Changing a nanobody against a DUF6626 family protein

An arginine projects from a loop beside a largely helical site on the target, a DUF6626 family protein from Rhizobium sp. SG_E_25_P2. All structures and binding outcomes here are computed predictions, not laboratory measurements.

Target sequence, possibly a single domain: MNVSEIYQAMRSLGLASSQVQFSTVWLGRSPRYYSQLVATGRQPSVGALLGLANRLGRIAPSLRPNSGHAMLDLKLALDRHCERRELLAVRRHSSHALAPVAGSEGR

Starting nanobody: QVKLQESGGGLVQPGESLTLSCAVSVRNLIGFSSGWYRQAPGKQREMVASIKLLGTTNYLDSVKGRFTVSRDNTKNTVKLQMNSLKPEDTAIYYCNADQYSIYGDYDYWGQGTQVTVSS

Predicted starting complex, target first:
């Protein structure tokens, strides 16, 4: 899953009108966030993608049933992708941070 | 106008495999939810396999583990790999693509391809 595929899906749903609107309204980032990701081949942050998924979940119930379900299918794909990325990040972190530290109270 | 063209149907023996292919005349298949339905004589059309906008797949329970749906977004094709075919898989198989947006619902269907598994 790459950011251009996400953008094209948002266009097909009629929810993204431009790259700038997608970056700001849906991803909650600067106006050139999308174009910079495409130019550098980088993925959106997990925070940006979860924000998008949450916005889809909030709007979907107010739409026609078929378009609402399509939005929830997109949300599901985003949530699963973010979960996979966090699992990979936890595995990398766990290999460097092993046992609980008794002196780390309040964390 | 969106056109769907199926291919790959035919007559096979139980246990054999077939690959169905569907060419979709769109600029970008990513914008569509797509998949395969089938209809046996005297029965209602049923969903066999689907691929959602970002690639989530769903299968009819009786085909899970035997059938695999896939999509090629550069060639705008949807494929159904059918393994371990059984006589009860005999049906006309239809390719489908839908675009469900805030502006409207659009459903497109192919003409169908016959799959016959000898008893």

Numbering runs sequentially along each chain, not by an antibody scheme. Each variant is compared with the parent, the best design so far. Changes are always in the binder, and the residues they touch are the target's.

1. CDR3's Q99 hydrogen-bonds to target S12, while S101 lies against L13 and bonds to R64 through its backbone. Do Q99L and S101T improve the predicted fit? Result: Yes, predicted binding improves, and both are kept. L99 packs against S12, and T101 adds a backbone bond to S67, though binder G31 loses its bond to S12. Either change could be responsible.

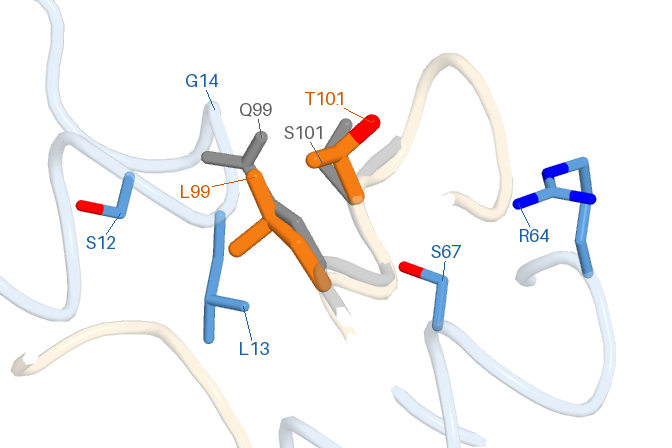
Q99L and S101T near target S12, L13, R64 and S67, with old side chains gray, new ones orange and target residues blue. Only one of the repeated predictions is pictured each time, with dashes for its possible hydrogen bonds; some don't hold up in repeat predictions, and the text doesn't count them.

2. Y103 grazes target G14 and R64, while D105 forms a salt bridge with R64 and a hydrogen bond with N66. Is binding lost with Y103K and D105E? Result: Yes, predicted binding falls sharply, with no reliable pose. Lysine may repel R64, or the longer glutamate may misplace the charge.

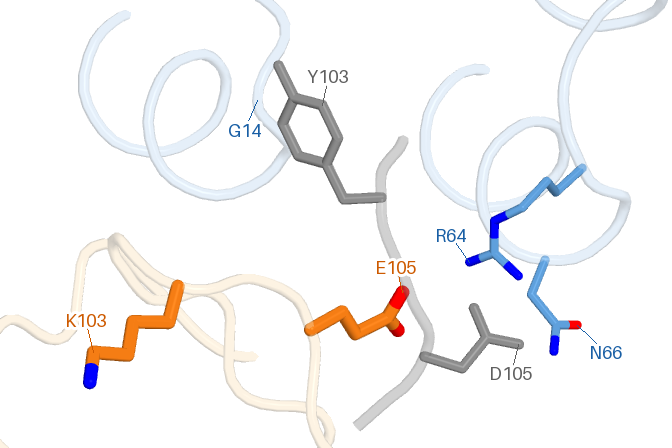
Y103K and D105E on the parent's pose, near target G14, R64 and N66.

3. L99 rests against target S12. Would L99I be worth keeping? Result: No, predicted binding declines steeply, and no trustworthy pose emerges. Isoleucine is leucine's size but branches next to the backbone, which may distort CDR3.

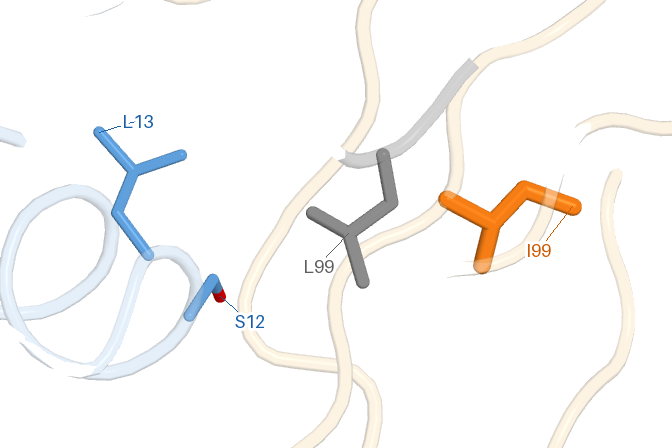
L99I on the parent's pose, near target S12 and L13.

4. CDR2's L53 touches target L13 and A70. Does L53F leave binding better or worse? Result: Worse, by prediction. F53 keeps A70 but trades L13 for D73, and binder G104 loses its bond to R64. The ring may be too bulky to settle against L13.

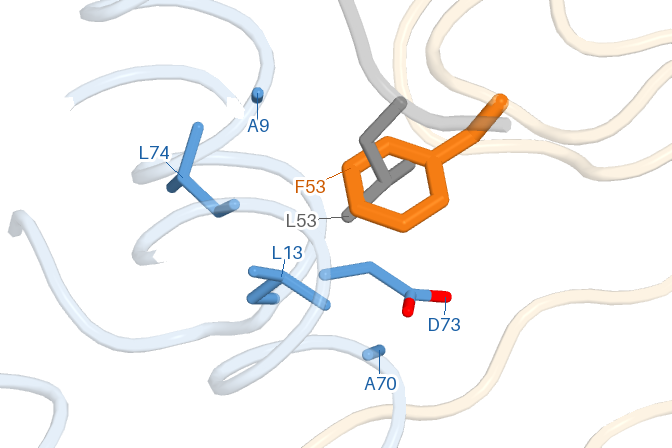
L53F near target L13, A70 and D73.

5. T101 contacts target L13, R64 and S67, and D105 engages R64 and N66. Do T101I and D105E improve complementarity? Result: No, predicted binding is far worse, without a dependable pose. D105E also appears in variant 2, making it a suspect, but it is never tested alone.

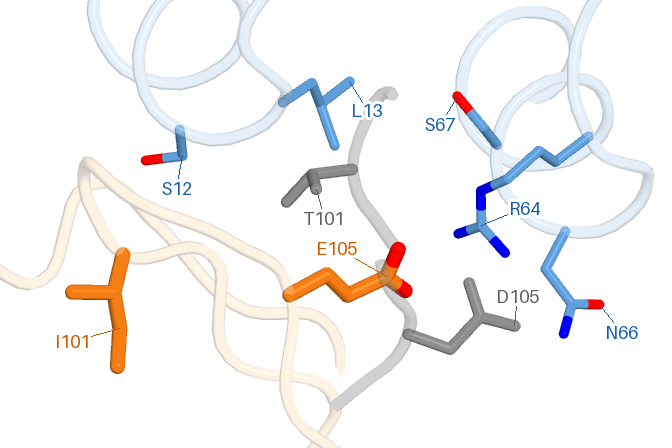
T101I and D105E on the parent's pose, near target L13, R64, N66 and S67.

6. G104 bonds to target R64 through its backbone. Is binding lost with G104A? Result: No, predicted binding gains, and the change is kept. A104 makes the same bond, so contacts do not explain the gain. Alanine may steady the loop by limiting its flexibility.

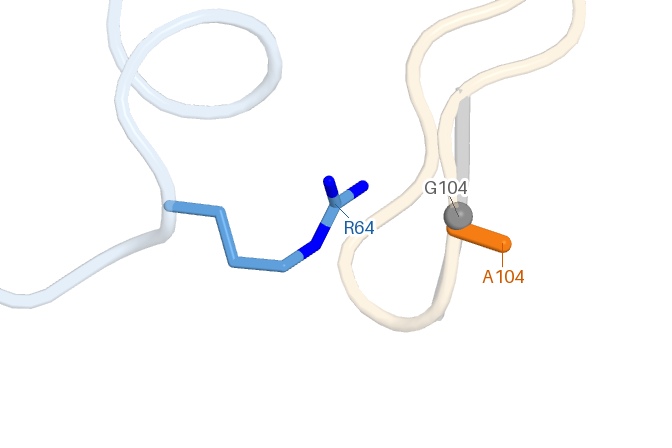
G104A beside target R64.

7. L99 still sits against target S12. Would L99V be worth adopting? Result: No, predicted binding declines. V99 still touches S12, but binder I30 loses A9. Valine shares isoleucine's early branch, suggesting that this shape fits poorly, though not why isoleucine fares so much worse.

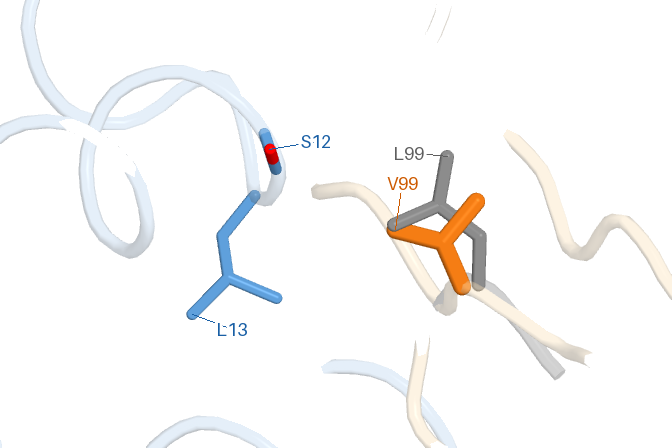
L99V near target S12 and L13.

8. L53 now contacts target L13, A70 and L74. Is binding better or worse with L53I? Result: Better in the prediction, and I53 joins the parent. It touches L13 and A70 and gains no partner. Its shape may suit this hydrophobic patch more closely than leucine's or phenylalanine's.

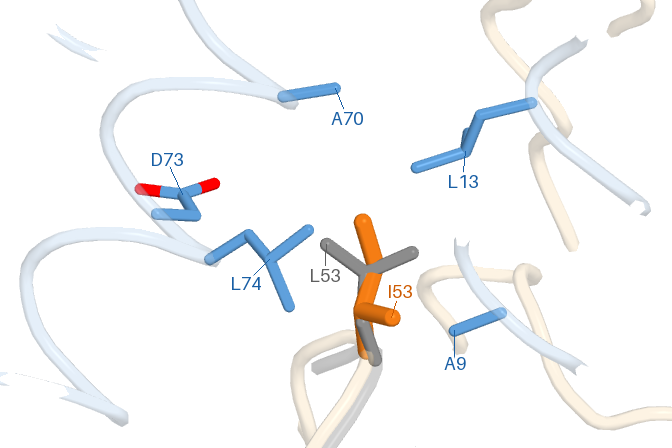
L53I near target L13, A70 and L74.

9. L54 nestles among target M1, E5, I6, L74 and A77, while T101 meets L13, R64 and S67. Do L54Y and T101W improve the fit? Result: No, computed binding worsens greatly, and the pose is unresolved. Either large ring could overcrowd its site.

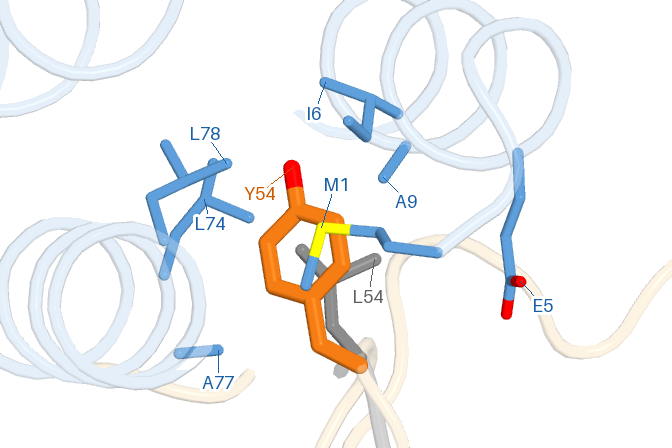
L54Y on the parent's pose, near target M1, I6, L74 and A77.

10. D98 has no lasting contact with the target. Is binding lost with D98E? Result: No, predicted binding is preserved, and the parent stays. E98 also makes no steady contact, so its extra length probably matters little.

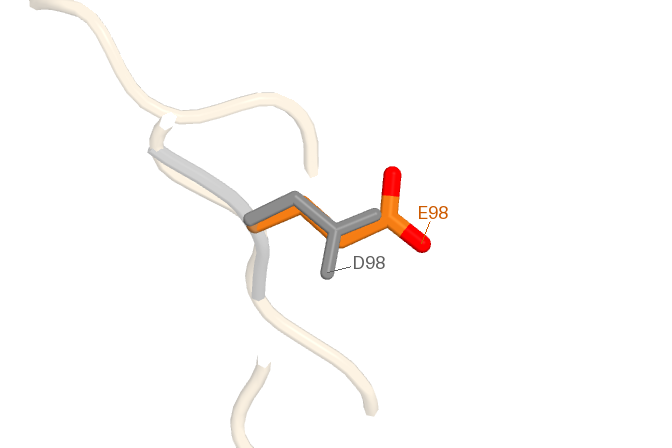
D98E, with no target residue close enough to draw.

11. CDR1's G31 only brushes target A9, S12 and L13. Would G31L be worth keeping? Result: No, predicted binding declines. L31 packs against Q8, A9 and S12, but binder I30 loses Q8, A9 and its backbone bond to S12. The new side chain seems to displace its neighbor.

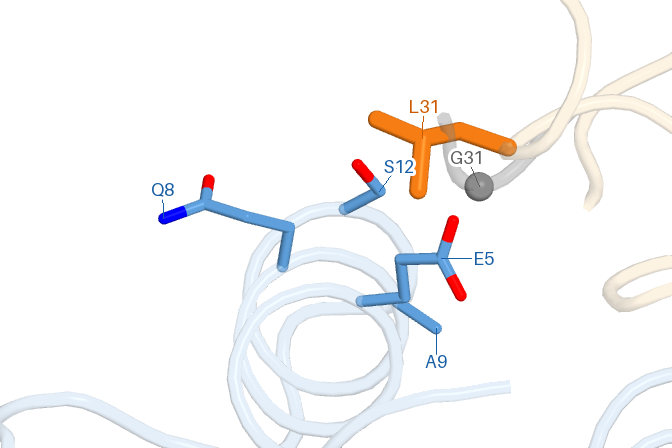
G31L near target Q8, A9 and S12.

12. G31 lies lightly against that same helix, and Y103 skims target R64. Do G31D and Y103T leave binding better or worse? Result: Much worse as modelled, with no credible pose. Aspartate may crowd the helix as leucine seems to, but losing the tyrosine could also matter.

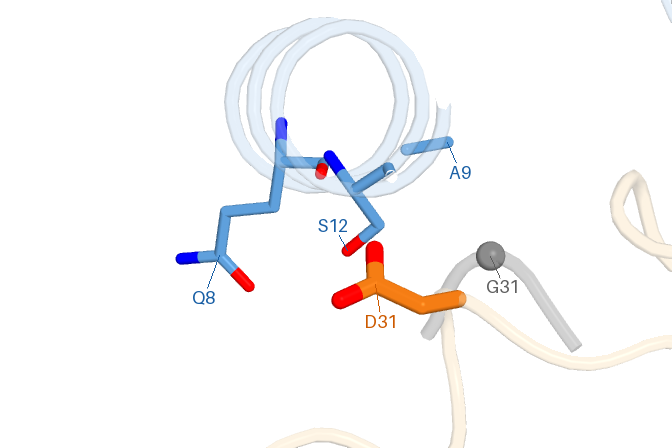
G31D on the parent's pose, near target Q8, A9 and S12.

13. I53 touches target L13 and A70, and T101 contacts L13, R64 and S67. Do I53L and T101W improve complementarity? Result: No, predicted binding drops steeply, leaving the pose uncertain. Earlier parents accommodate L53, so suspicion falls on the bulky tryptophan, shared with variant 9.

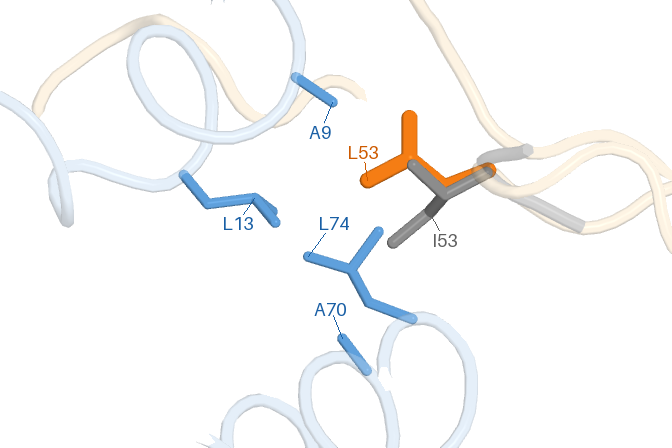
I53L on the parent's pose, near target L13, A70 and L74.

14. I30 packs against target E5, Q8 and A9 and bonds to S12 through its backbone, while D98 lacks a steady partner. Is binding lost with I30Y and D98E? Result: No, predicted binding improves, and both are kept. Y30 retains all but A9, and binder L54 gains L78. Since D98E alone is neutral, the tyrosine probably helps, perhaps by lying flat along the helix.

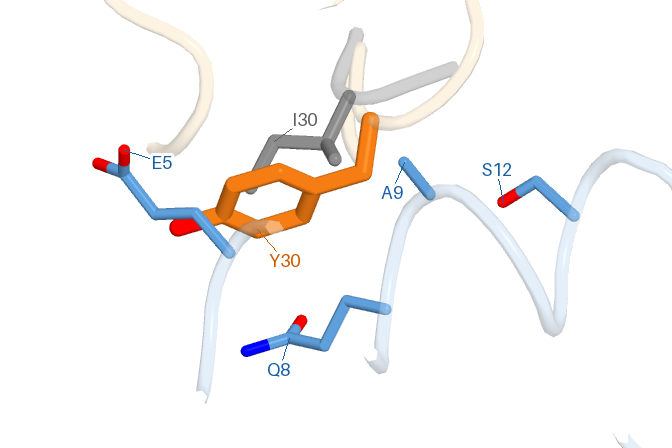
I30Y near target E5, Q8, A9 and S12.

15. A104's backbone bonds to target R64, and D105 holds R64 and N66. Would A104R and D105N be worth adopting? Result: No, predicted binding declines. R104 hardly reaches R64, and N105 hydrogen-bonds to it but loses the salt bridge and N66. Adding positive charge and removing negative charge probably both work against pairing with an arginine.

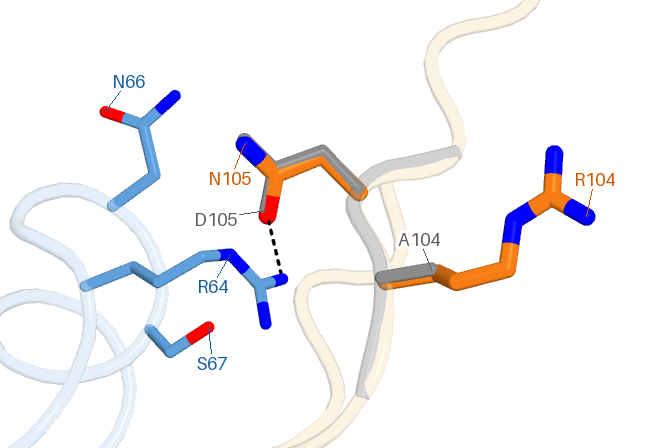
A104R and D105N near target R64, N66 and S67.

16. Y30 lies on target E5 and Q8, with a backbone bond to S12. Is binding better or worse with Y30H? Result: Neither; predicted binding is about equal, and Y30 stays. H30 makes the same contacts, suggesting that a smaller flat ring suffices.

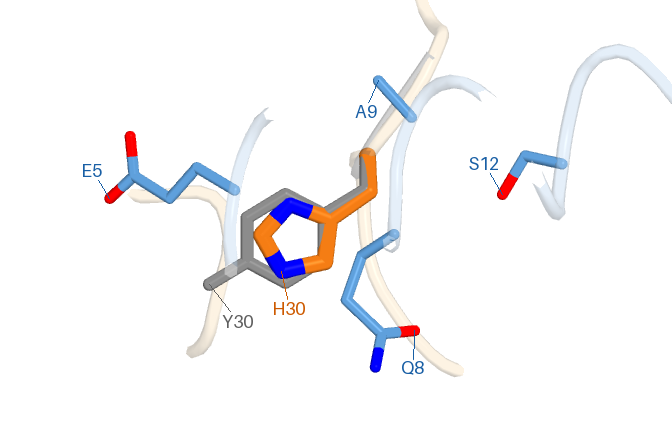
Y30H near target E5, Q8 and S12.

17. I102 bonds backbone to backbone with target L13 and packs against G14, L15 and L63. Does I102S improve the fit? Result: No, predicted binding worsens. S102 keeps the L13 bond and adds bonds to G14 and R64, but loses the packing. Polar bonds apparently cannot replace hydrophobic burial here.

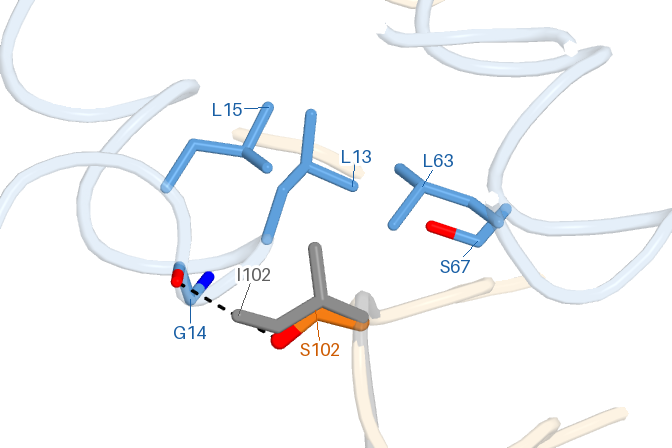
I102S near target L13, G14, L15 and L63.

18. Y100 rests on target N66. Is binding lost with Y100N? Result: No, it is predicted to hold about level, and Y100 stays. N100 also touches N66, so the ring seems dispensable.

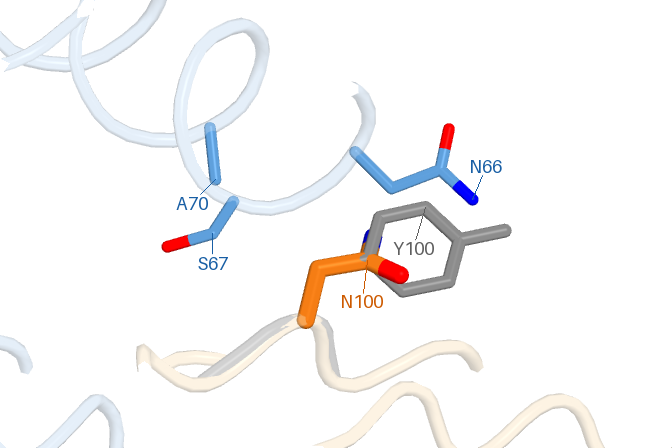
Y100N near target N66, S67 and A70.

19. L54 contacts target M1, I6, L74, A77 and L78, and Y100 touches N66. Would L54V and Y100A be worth keeping? Result: No, predicted binding declines. A100 still meets N66, while V54 loses M1, I6 and L78, and new CDR1 contacts do not compensate. Valine's shorter reach is the likelier cause, though it is not isolated.

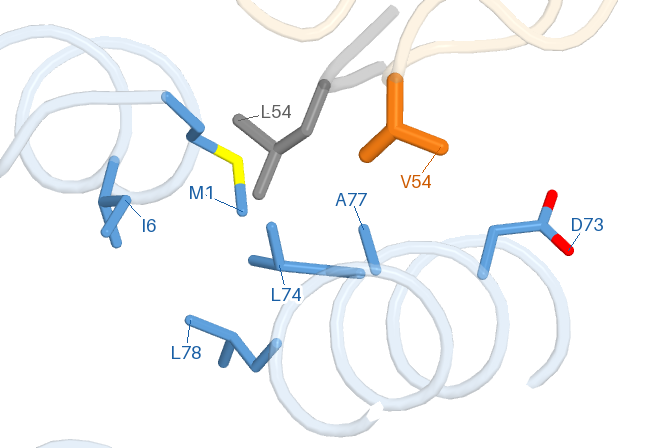
L54V near target M1, I6, L74, A77 and L78.

The best design is variant 14, carrying I30Y, L53I, D98E, Q99L, S101T and G104A. It has a confidently modelled interface and is predicted to bind far better than the start.

Final sequence: QVKLQESGGGLVQPGESLTLSCAVSVRNLYGFSSGWYRQAPGKQREMVASIKILGTTNYLDSVKGRFTVSRDNTKNTVKLQMNSLKPEDTAIYYCNAELYTIYADYDYWGQGTQVTVSS

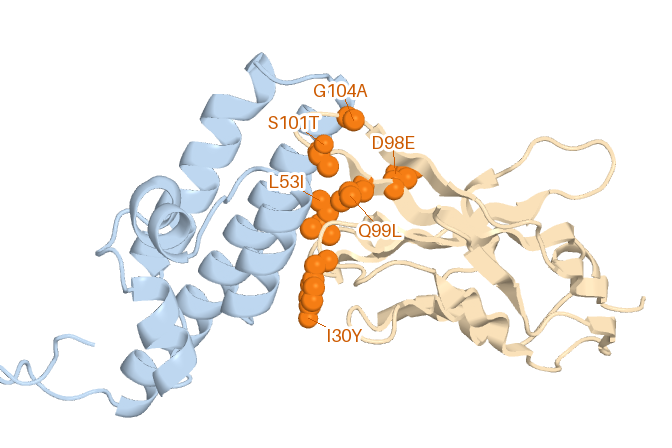
The final complex, with the target pale blue, the binder pale orange and changed side chains as orange spheres.

Against this target, the predictions favor aliphatic side chains on the hydrophobic patches: binder I53 against target A70 and L74, L54 between the helices bearing I6 and L78, and I102 against L15 and L63. Binder position 30 suits a flat ring along target E5 and Q8, and position 99 suits leucine against S12. The favored polar contacts pair binder K52 (never varied) with target D73 and binder D105 with target R64 and N66, while the backbones of compact T101 and A104 also bond to R64. Binder positions 98 and 100 look tolerant.

The predictions disfavor replacing binder G31, phenylalanine at 53, isoleucine or valine at 99, and serine at 102. With less certainty, because these changes come in pairs, they also argue against resizing L54, enlarging T101, replacing Y103 or D105, and placing positive charge near target R64.